# Mutating a helical minibinder against a Bdellovibrionota ASCH domain

The binder covered a surface made largely of loops, where exposed aromatic side chains lay among charged ones. That surface belonged to an ASCH domain-containing protein from Bdellovibrionota, and the 94-residue minibinder met it mainly through the second of three helices.

Target sequence: MKYNALSIVWPNGSKIASGEKKLEIRSWTPPADFDFKGDLLIVENNNFLRKEGEIDPAGKPVALVKIKNVRPFRADDLLDACWDKWEPGLFAWELTDVRPLKSDKVAVAARKIYELEIDL

Starting binder: MTEHERTLKDAEEVIKLIQAYLNGEEELSDEDALELLHEISQLVLGKMDQAKFLSEHASDEAIKAENGKAFLALKEIMKALQEKTAQVIEKIAQ

The predicted pose of the binder on its target:
């Protein structure tokens, strides 16, 4: 099955899966053709990916979510974002329909939103 | 190299890259500079949380001590990352 996927470094993917982290914070927004009615697969990894095209083959699928809304990050979002300092120019992705995964599968982690084919 | 040492190294490399960007010595867009700083800061904060938890709750005293030291080092690098982020934001606002 094909998914739109987002990689998040540990432990923040696990915090999304648990419901502790309700907002994902990024300096960019999903592409214009992103299907907001579809699922987003959260892949958690341990390695910082800094270059375009860089991958980590040792990611772990931790949750399926939906992006309800994308808006500017606000100073009162810090707790829900599990973040300690507000900064301008960032976007809060409101996550909903969080479905934690209990999978021992391994998935590639990559930058931005990418397509991933996997049987969960 | 330990997970904490790798994280500190990655953060130090980002700080150096961002300083080069601030000096006009690196071809990095404003958006990419902020994205790199935000992404490494999220990693460092997550590792700080882990290190703090283990420093307080691990059963092995050597693990507690190691993670206590790691927490302090990660806290210092987080401060440096926050300072760089403020500098980039100020640069972009000009």
């Amino acid at each position: 099955m094909k998914y739109n996927a987002l990689s998040i470094v540990w432990p923040n993917g696990s915090k999304i899966a648990s419901g502790e982290k309700k907002l994902e914070i990024r300096s960019w927004t999903p592409p214009a053709d992103f299907d907001f009615k579809g699922d987003l697969l959260i892949v958690e990894n341990n390695n910082f990916l800094r270059k375009e095209g860089e991958i980590d083959p040792a990611g772990k699928p931790v949750a399926l979510v939906k992006i309800k809304n994308v808006r500017p990050f606000r100073a009162d979002d810090l707790l829900d974002a599990c973040w300690d300092k507000w900064e301008p120019g960032l976007f809060a992705w409101e996550l909903t329909d969080v479905r934690p995964l209990k999978s021992d599968k391994v998935a590639v982690a990559a930058r931005k939103i990418y397509e991933l084919e996997i049987d969960l | 190299m330990t997970e904490h040492e790798r994280t500190l190294k990655d953060a130090e490399e980002v700080i150096k890259l961002i300083q080069a960007y601030l000096n006009g010595e690196e071809e990095l867009s404003d958006e990419d500079a902020l994205e790199l700083l935000h992404e490494i800061s999220q990693l460092v904060l997550g590792k700080m949380d882990q290190a703090k938890f283990l420093s307080e709750h691990a059963s092995d005293e050597a693990i507690k001590a190691e993670n206590g030291k790691a927490f302090l080092a990660l806290k210092e690098i987080m401060k440096a990352l926050q300072e760089k982020t403020a500098q980039v934001i100020e640069k972009i606002a000009q």

All structures and binding effects described here were inferred by computation, not observed in experiments. Each step mutated the template, meaning the best design so far, and was compared with it.

## Step 1: T85K

When T85K was put into the binder, predicted affinity held, and the template was kept. In helix 3, Thr85 had rested against target Glu87, and lysine added a salt bridge to it. Other contacts disappeared, including the bridge from binder Glu39 to target Arg111, which may have offset the gain.

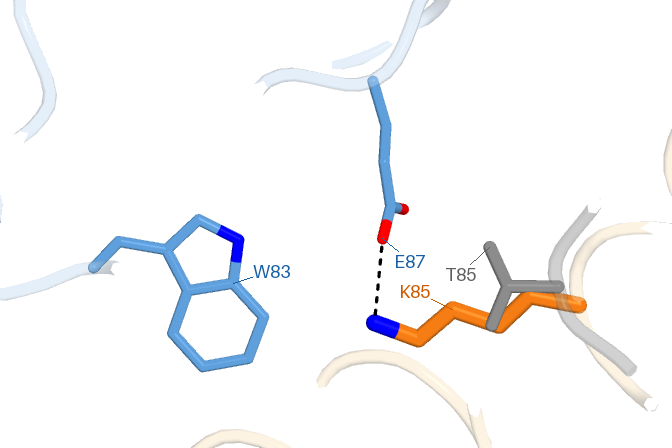
T85K near target Trp83 and Glu87, with the old side chain gray, the new one orange and target residues blue. Only one of the repeated predictions is pictured each time, with dashes for its possible hydrogen bonds; some don't hold up in repeat predictions, and the text doesn't count them.

## Step 2: L36I+Q42L

L36I+Q42L left the binder's predicted hold looser and was dropped. In helix 2, Leu36 had packed against target Phe48 and Arg50, and Gln42 against target Trp83. No reliable pose emerged, so the effects of rebranching one side chain and removing the other's amide could not be separated.

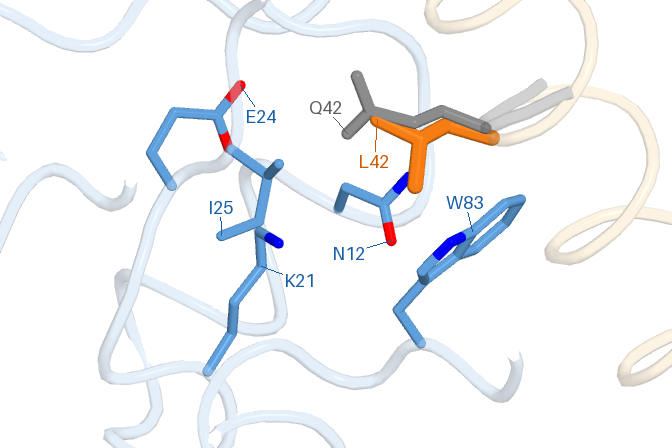
Q42L beside target Asn12, Lys21, Glu24, Ile25 and Trp83.

## Step 3: L45A+G46R

L45A+G46R gave what was predicted to be a poorer binder, with an uncertain placement. Leu45 in helix 2 had covered target Trp83 and Asp84, while Gly46 grazed target Trp10 and Pro11. Alanine may have covered too little, or arginine may have lacked room.

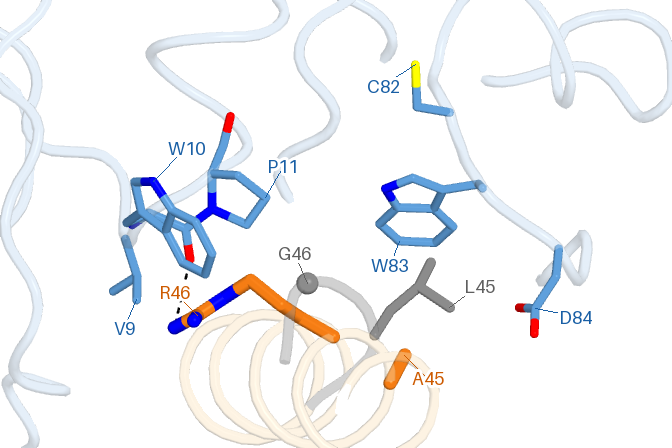
L45A and G46R near target Trp10, Pro11, Trp83 and Asp84.

## Step 4: R6K+E39K

In predicted binding, R6K+E39K was a step backward. Arg6 in helix 1 had only brushed target Asn47, whereas Glu39 in helix 2 formed salt bridges with target Arg26 and Arg111. The variant had no dependable pose, but repulsion between Lys39 and those arginines was a plausible cause.

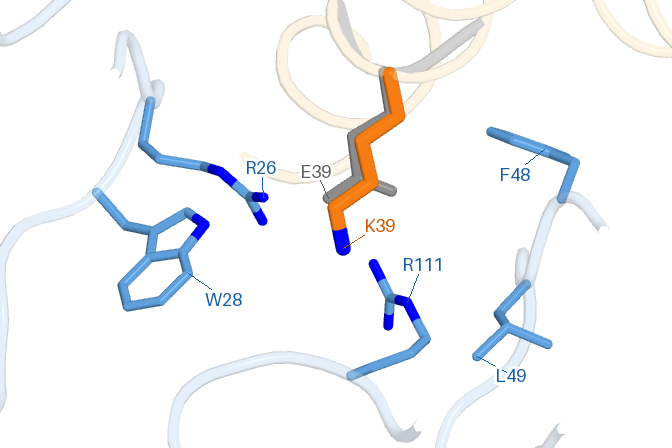
E39K, overlaid on the template's pose, near target Arg26, Phe48 and Arg111.

## Step 5: Q42V+Q50I

The Q42V+Q50I variant was predicted to bind worse. These helix 2 glutamines had leaned on target Trp83 and Trp10, respectively. Both replacements branch at the beta carbon, which suits helices less well, but without a trustworthy pose the cause remained open.

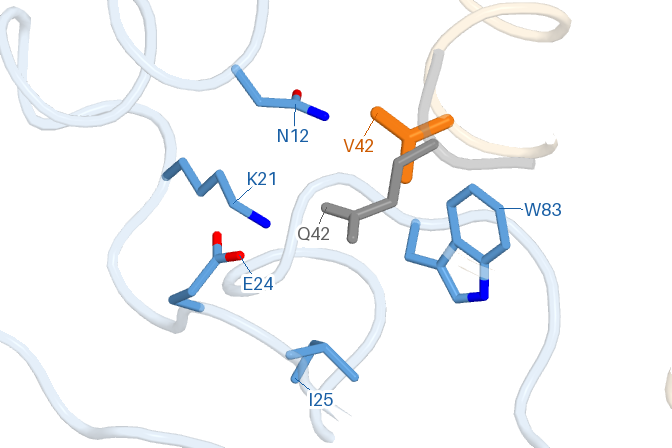
Q42V beside target Asn12, Lys21, Glu24 and Trp83.

## Step 6: R6K

With R6K alone, the binder was expected to bind much as before, and the template stayed. Lysine kept the positive charge and, like arginine, scarcely reached target Asn47. This pointed to E39K as the damaging mutation in step 4.

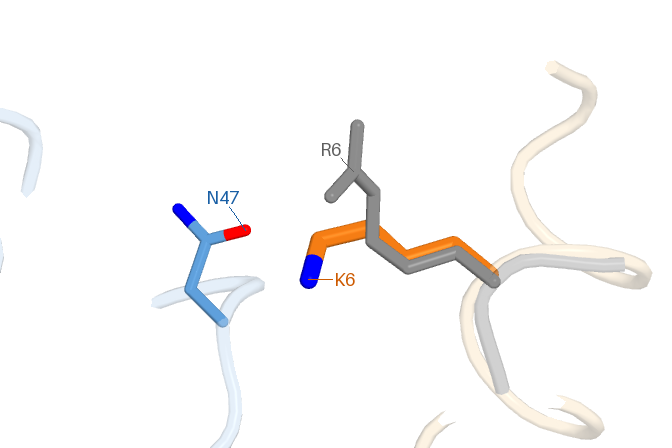
R6K next to target Asn47.

## Step 7: E35A+L36K

When E35A+L36K was introduced, predicted affinity fell, and the complex could not be modelled with confidence. Binder Glu35 had packed on target Trp28 and paired with target Arg111. Alanine could not form that bridge, and Lys36 presumably put a positive charge where leucine had touched target Phe48 and Arg50.

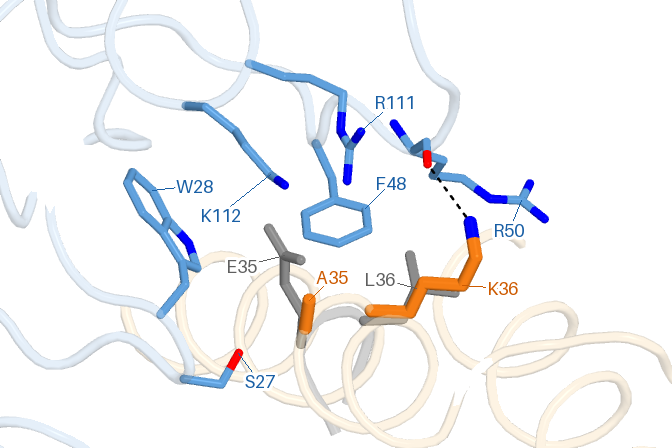
E35A and L36K near target Trp28, Phe48, Arg50 and Arg111.

## Step 8: L34R

L34R left the predicted hold far tighter, and the variant became the template. Leu34 in helix 2 had made no lasting target contact. Arginine formed a salt bridge with target Glu87, hydrogen-bonded to the backbone of target Pro88 and packed against target Leu90. Its long stem and charged tip apparently suited this partly greasy, partly acidic loop.

Nearby, binder Glu35 switched from target Arg111 to Arg26 and the Ser27 backbone, and binder Asp32 paired with target Lys112.

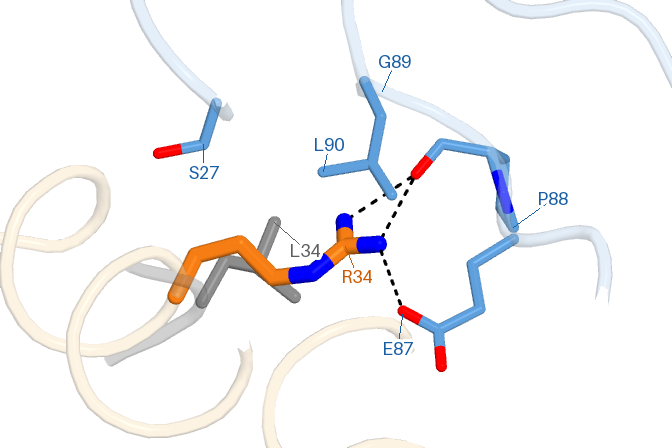
L34R beside target Ser27, Glu87, Pro88 and Leu90.

## Step 9: L54N

L54N produced a likely poorer binder, according to the prediction. Neither residue at this helix 2 position touched the target consistently, so contacts offered no explanation. Asparagine may have supported the binder's own fold less well.

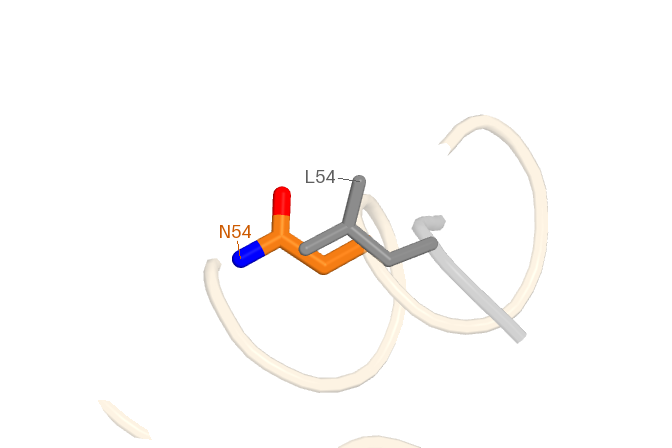
L54N, with no target residue close enough to draw.

## Step 10: R6N+Q50M

In computed binding, R6N+Q50M was a setback. Asn6 lost arginine's faint touch on target Asn47, while Met50 lay against target Trp10 as glutamine had. Elsewhere, contacts were both gained and lost, with binder Glu35 releasing target Arg26 and Ser27. Neither mutation could be singled out.

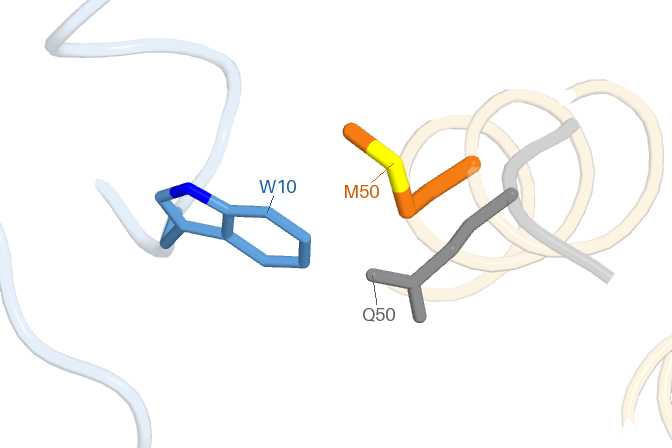
Q50M next to target Trp10.

## Step 11: R6S+R34Y+I40Y+L45H

The R6S+R34Y+I40Y+L45H variant was predicted to bind far worse. Tyr34 still reached target Glu87 and Leu90, but lacked arginine's salt bridge and backbone hydrogen bond, a plausible part of the cost. Tyr40 stayed on target Phe48, His45 stayed on target Trp83 and hydrogen-bonded to Asp84, and Ser6 made no stable contact. Binder Asp10 and Glu39 also left target Phe48.

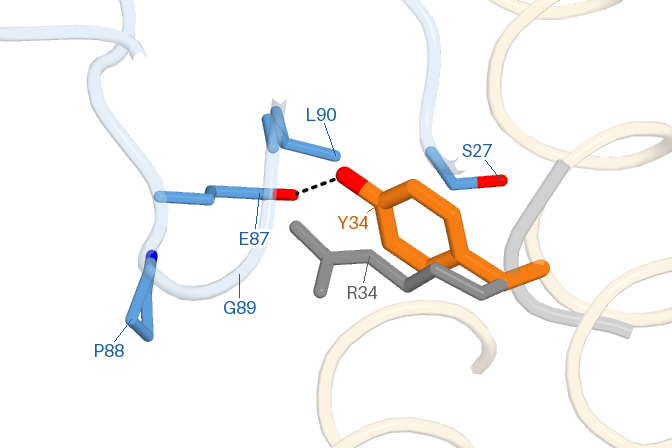
R34Y beside target Ser27, Glu87, Pro88 and Leu90.

## Step 12: E3Q+V14A+E35K+L43M

With E3Q+V14A+E35K+L43M, the binder was expected to bind far less avidly, and no convincing pose was found. Lys35 reversed a charge that had paired with target Arg26. Val14 and Leu43 had both packed on target Phe48, while Glu3 had only skimmed target Asn46. Repulsion and disturbed packing may both have contributed.

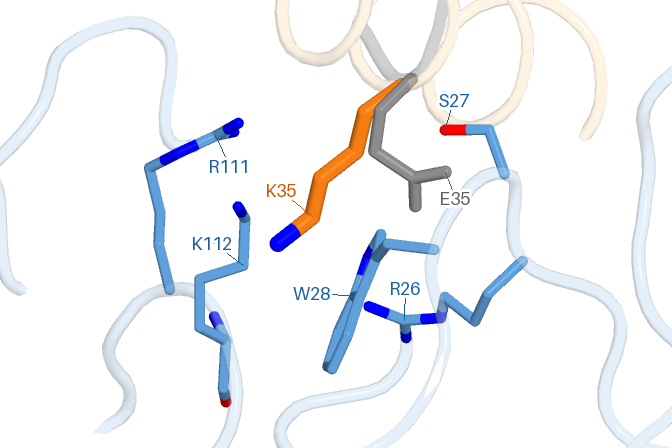
E35K, overlaid on the template's pose, near target Arg26, Trp28, Arg111 and Lys112.

## Step 13: Q42Y

When Q42Y went into the binder, predicted affinity fell steeply. Tyrosine kept glutamine's contact with target Trp83, added packing against target Ile8, Asn12 and Glu24, and hydrogen-bonded to Glu24. The richer contacts did not explain the loss, although a bulky ring may have fitted poorly among these largely polar neighbors.

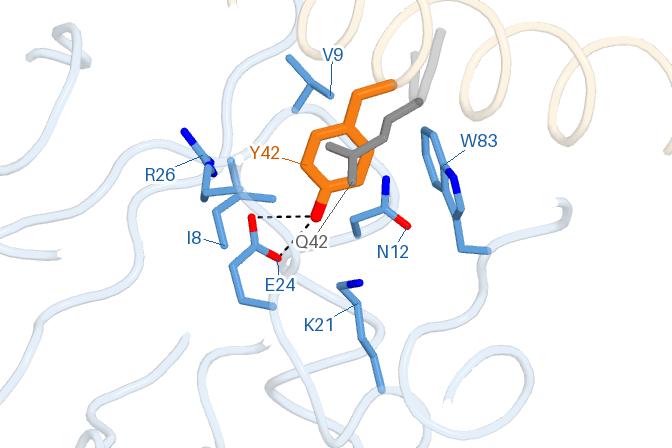
Q42Y among target Ile8, Asn12, Glu24 and Trp83.

## Step 14: R6K+L17E+Q42E+E76S

R6K+L17E+Q42E+E76S left the modelled hold tighter, and all four mutations entered the template. Glu42 retained the packing on target Trp83 and gained a salt bridge to target Lys21 and a backbone hydrogen bond with Asn12, despite lying near the like-charged Glu24. In helix 1, Glu17 paired with target Arg50, where leucine had made no regular contact.

Lys6 now hydrogen-bonded to target Asn47 and the Asn46 backbone, while position 76 stayed off the interface. Binder Glu35 moved to target Arg111 and Lys112. Better charge matching was a plausible explanation, but no single mutation could take the credit.

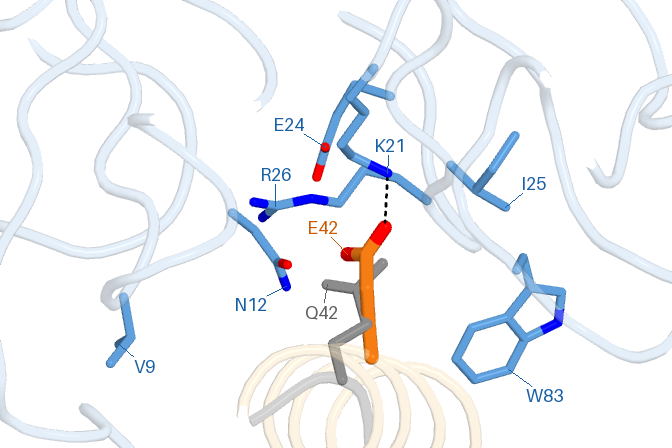
Q42E among target Asn12, Lys21, Glu24 and Trp83.

## Step 15: R34M+E35D+I40V+E83L

R34M+E35D+I40V+E83L yielded a far poorer predicted binder. Met34 merely grazed target Leu90, giving up arginine's bonds to Glu87 and Pro88. The shorter Asp35 kept target Trp28 and Arg111 but lost Lys112. Val40 remained on target Phe48, and binder position 83 stayed out of contact. The losses at positions 34 and 35 seemed the likeliest causes.

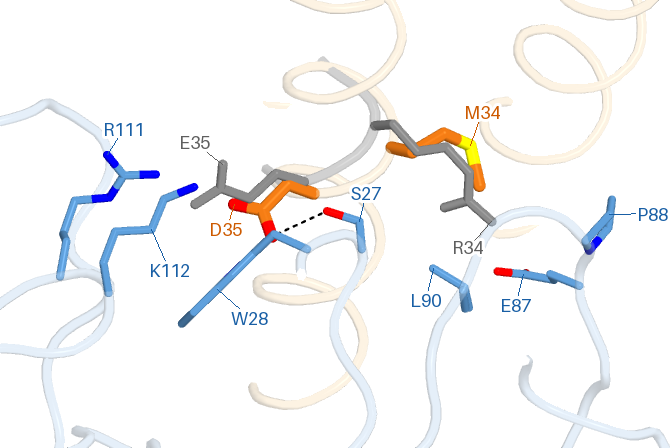
R34M and E35D near target Trp28, Glu87, Leu90, Arg111 and Lys112.

## Step 16: K47F

For predicted binding, K47F was a large step backward. Lys47 in helix 2 had packed against target Trp10 and hydrogen-bonded to its backbone. Phenylalanine did neither and only brushed target Asn46, and several helix 1 contacts vanished too. The site appeared to favor a flexible stem with a hydrogen-bond donor at its tip.

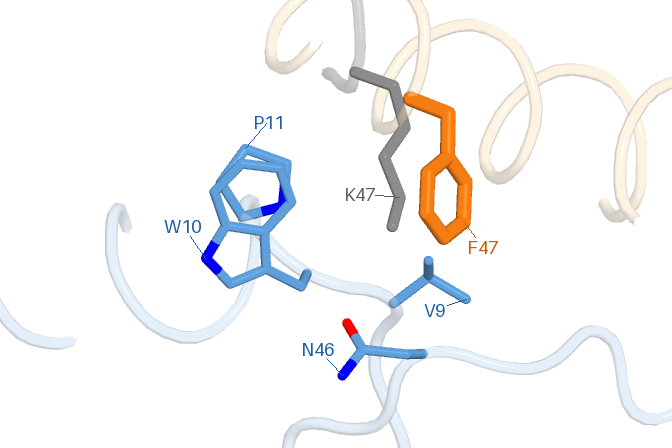
K47F near target Val9, Trp10, Pro11 and Asn46.

## Step 17: E42I+I89P

The E42I+I89P variant was computed to bind far worse, and its pose was unresolved. Isoleucine could not reproduce the salt bridge from Glu42 to target Lys21. Proline replaced a side chain that had packed on target Pro88, and it may also have distorted helix 3.

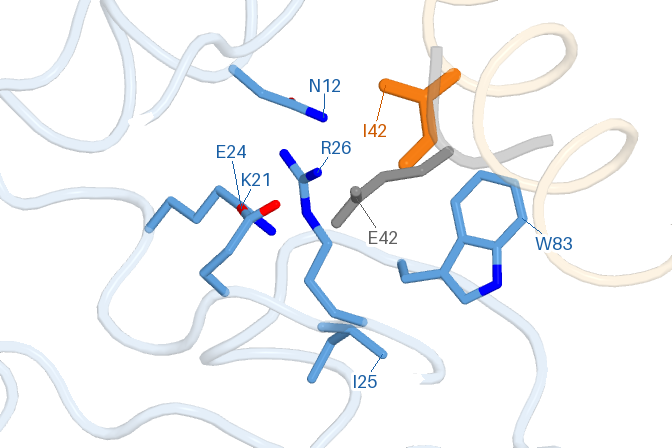
E42I beside target Asn12, Lys21, Glu24 and Trp83.

## Step 18: E13P+L36V+E39R+L43E

With E13P+L36V+E39R+L43E, the binder was expected to bind much less avidly. Arg39 put a positive charge beside target Arg26, where glutamate had formed a salt bridge, echoing step 4. Pro13 lost the bridge to target Arg50, and Val36 lost its packing there. Glu43 kept target Val9 but left Phe48. Any of these could have contributed.

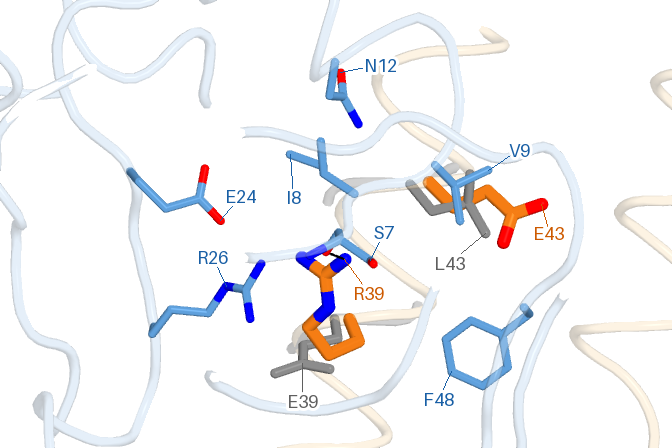
E39R and L43E near target Val9, Arg26 and Phe48.

## Step 19: L43P+L45F

When L43P+L45F was put into the binder, predicted affinity rose, and both mutations were kept. Phe45 preserved leucine's packing on target Trp83 and Asp84 and extended it to Cys82. Pro43 retained target Val9 but lost Phe48, which binder Glu39 now touched. The broader ring may have helped, but proline usually strains a helix, and neither mutation was tested alone.

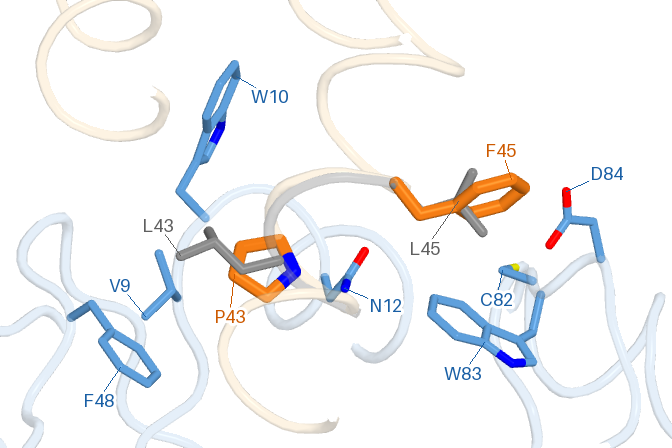
L43P and L45F near target Val9, Phe48, Cys82, Trp83 and Asp84.

## The resulting design

The step 19 variant was the best overall, carrying R6K+L17E+L34R+Q42E+L43P+L45F+E76S. It was predicted to bind far better than the starting design, with a confidently modelled interface.

Final binder: MTEHEKTLKDAEEVIKEIQAYLNGEEELSDEDARELLHEISEPVFGKMDQAKFLSEHASDEAIKAENGKAFLALKSIMKALQEKTAQVIEKIAQ

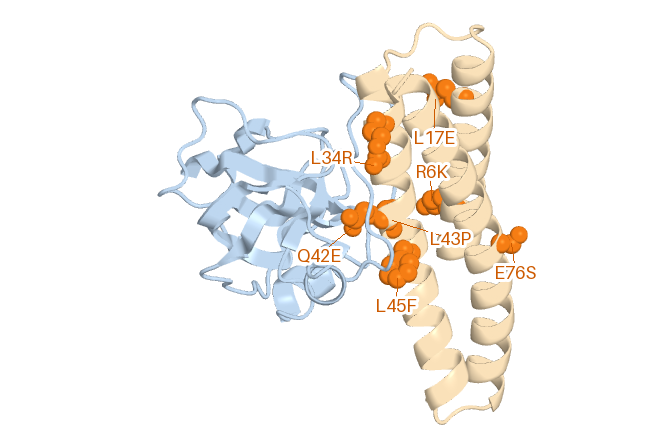
The final complex, with the target pale blue, the binder pale orange and side chains that differ from the start as orange spheres.

## What this target wants from a binder

The predictions favored a helix 2 that covered the target's aromatic residues and matched the charges around them. The clearest preference was for arginine at binder position 34, reaching target Glu87, Pro88 and Leu90. Lysine at 47, against target Trp10, was also supported by a single mutation.

Glutamates were favored at binder positions 35, 39 and 42, facing target Arg111 and Lys112, Arg26, and Lys21, respectively, though this evidence came mostly from combined mutations. Nonpolar Val14, Leu36 and Ile40 of the binder covered target Phe48. Binder His38, Ser41, Met78 and a large hydrophobic side chain at 45 covered target Trp83.

The predictions argued against positive charge at binder positions 35 and 39, replacing Arg34, tyrosine at 42, phenylalanine at 47 and asparagine at 54. Aliphatic residues at 42 appeared only in poorer variants, though never alone. Added contacts did not reliably improve predicted binding, and side chains fared best when their size and charge suited their neighbors.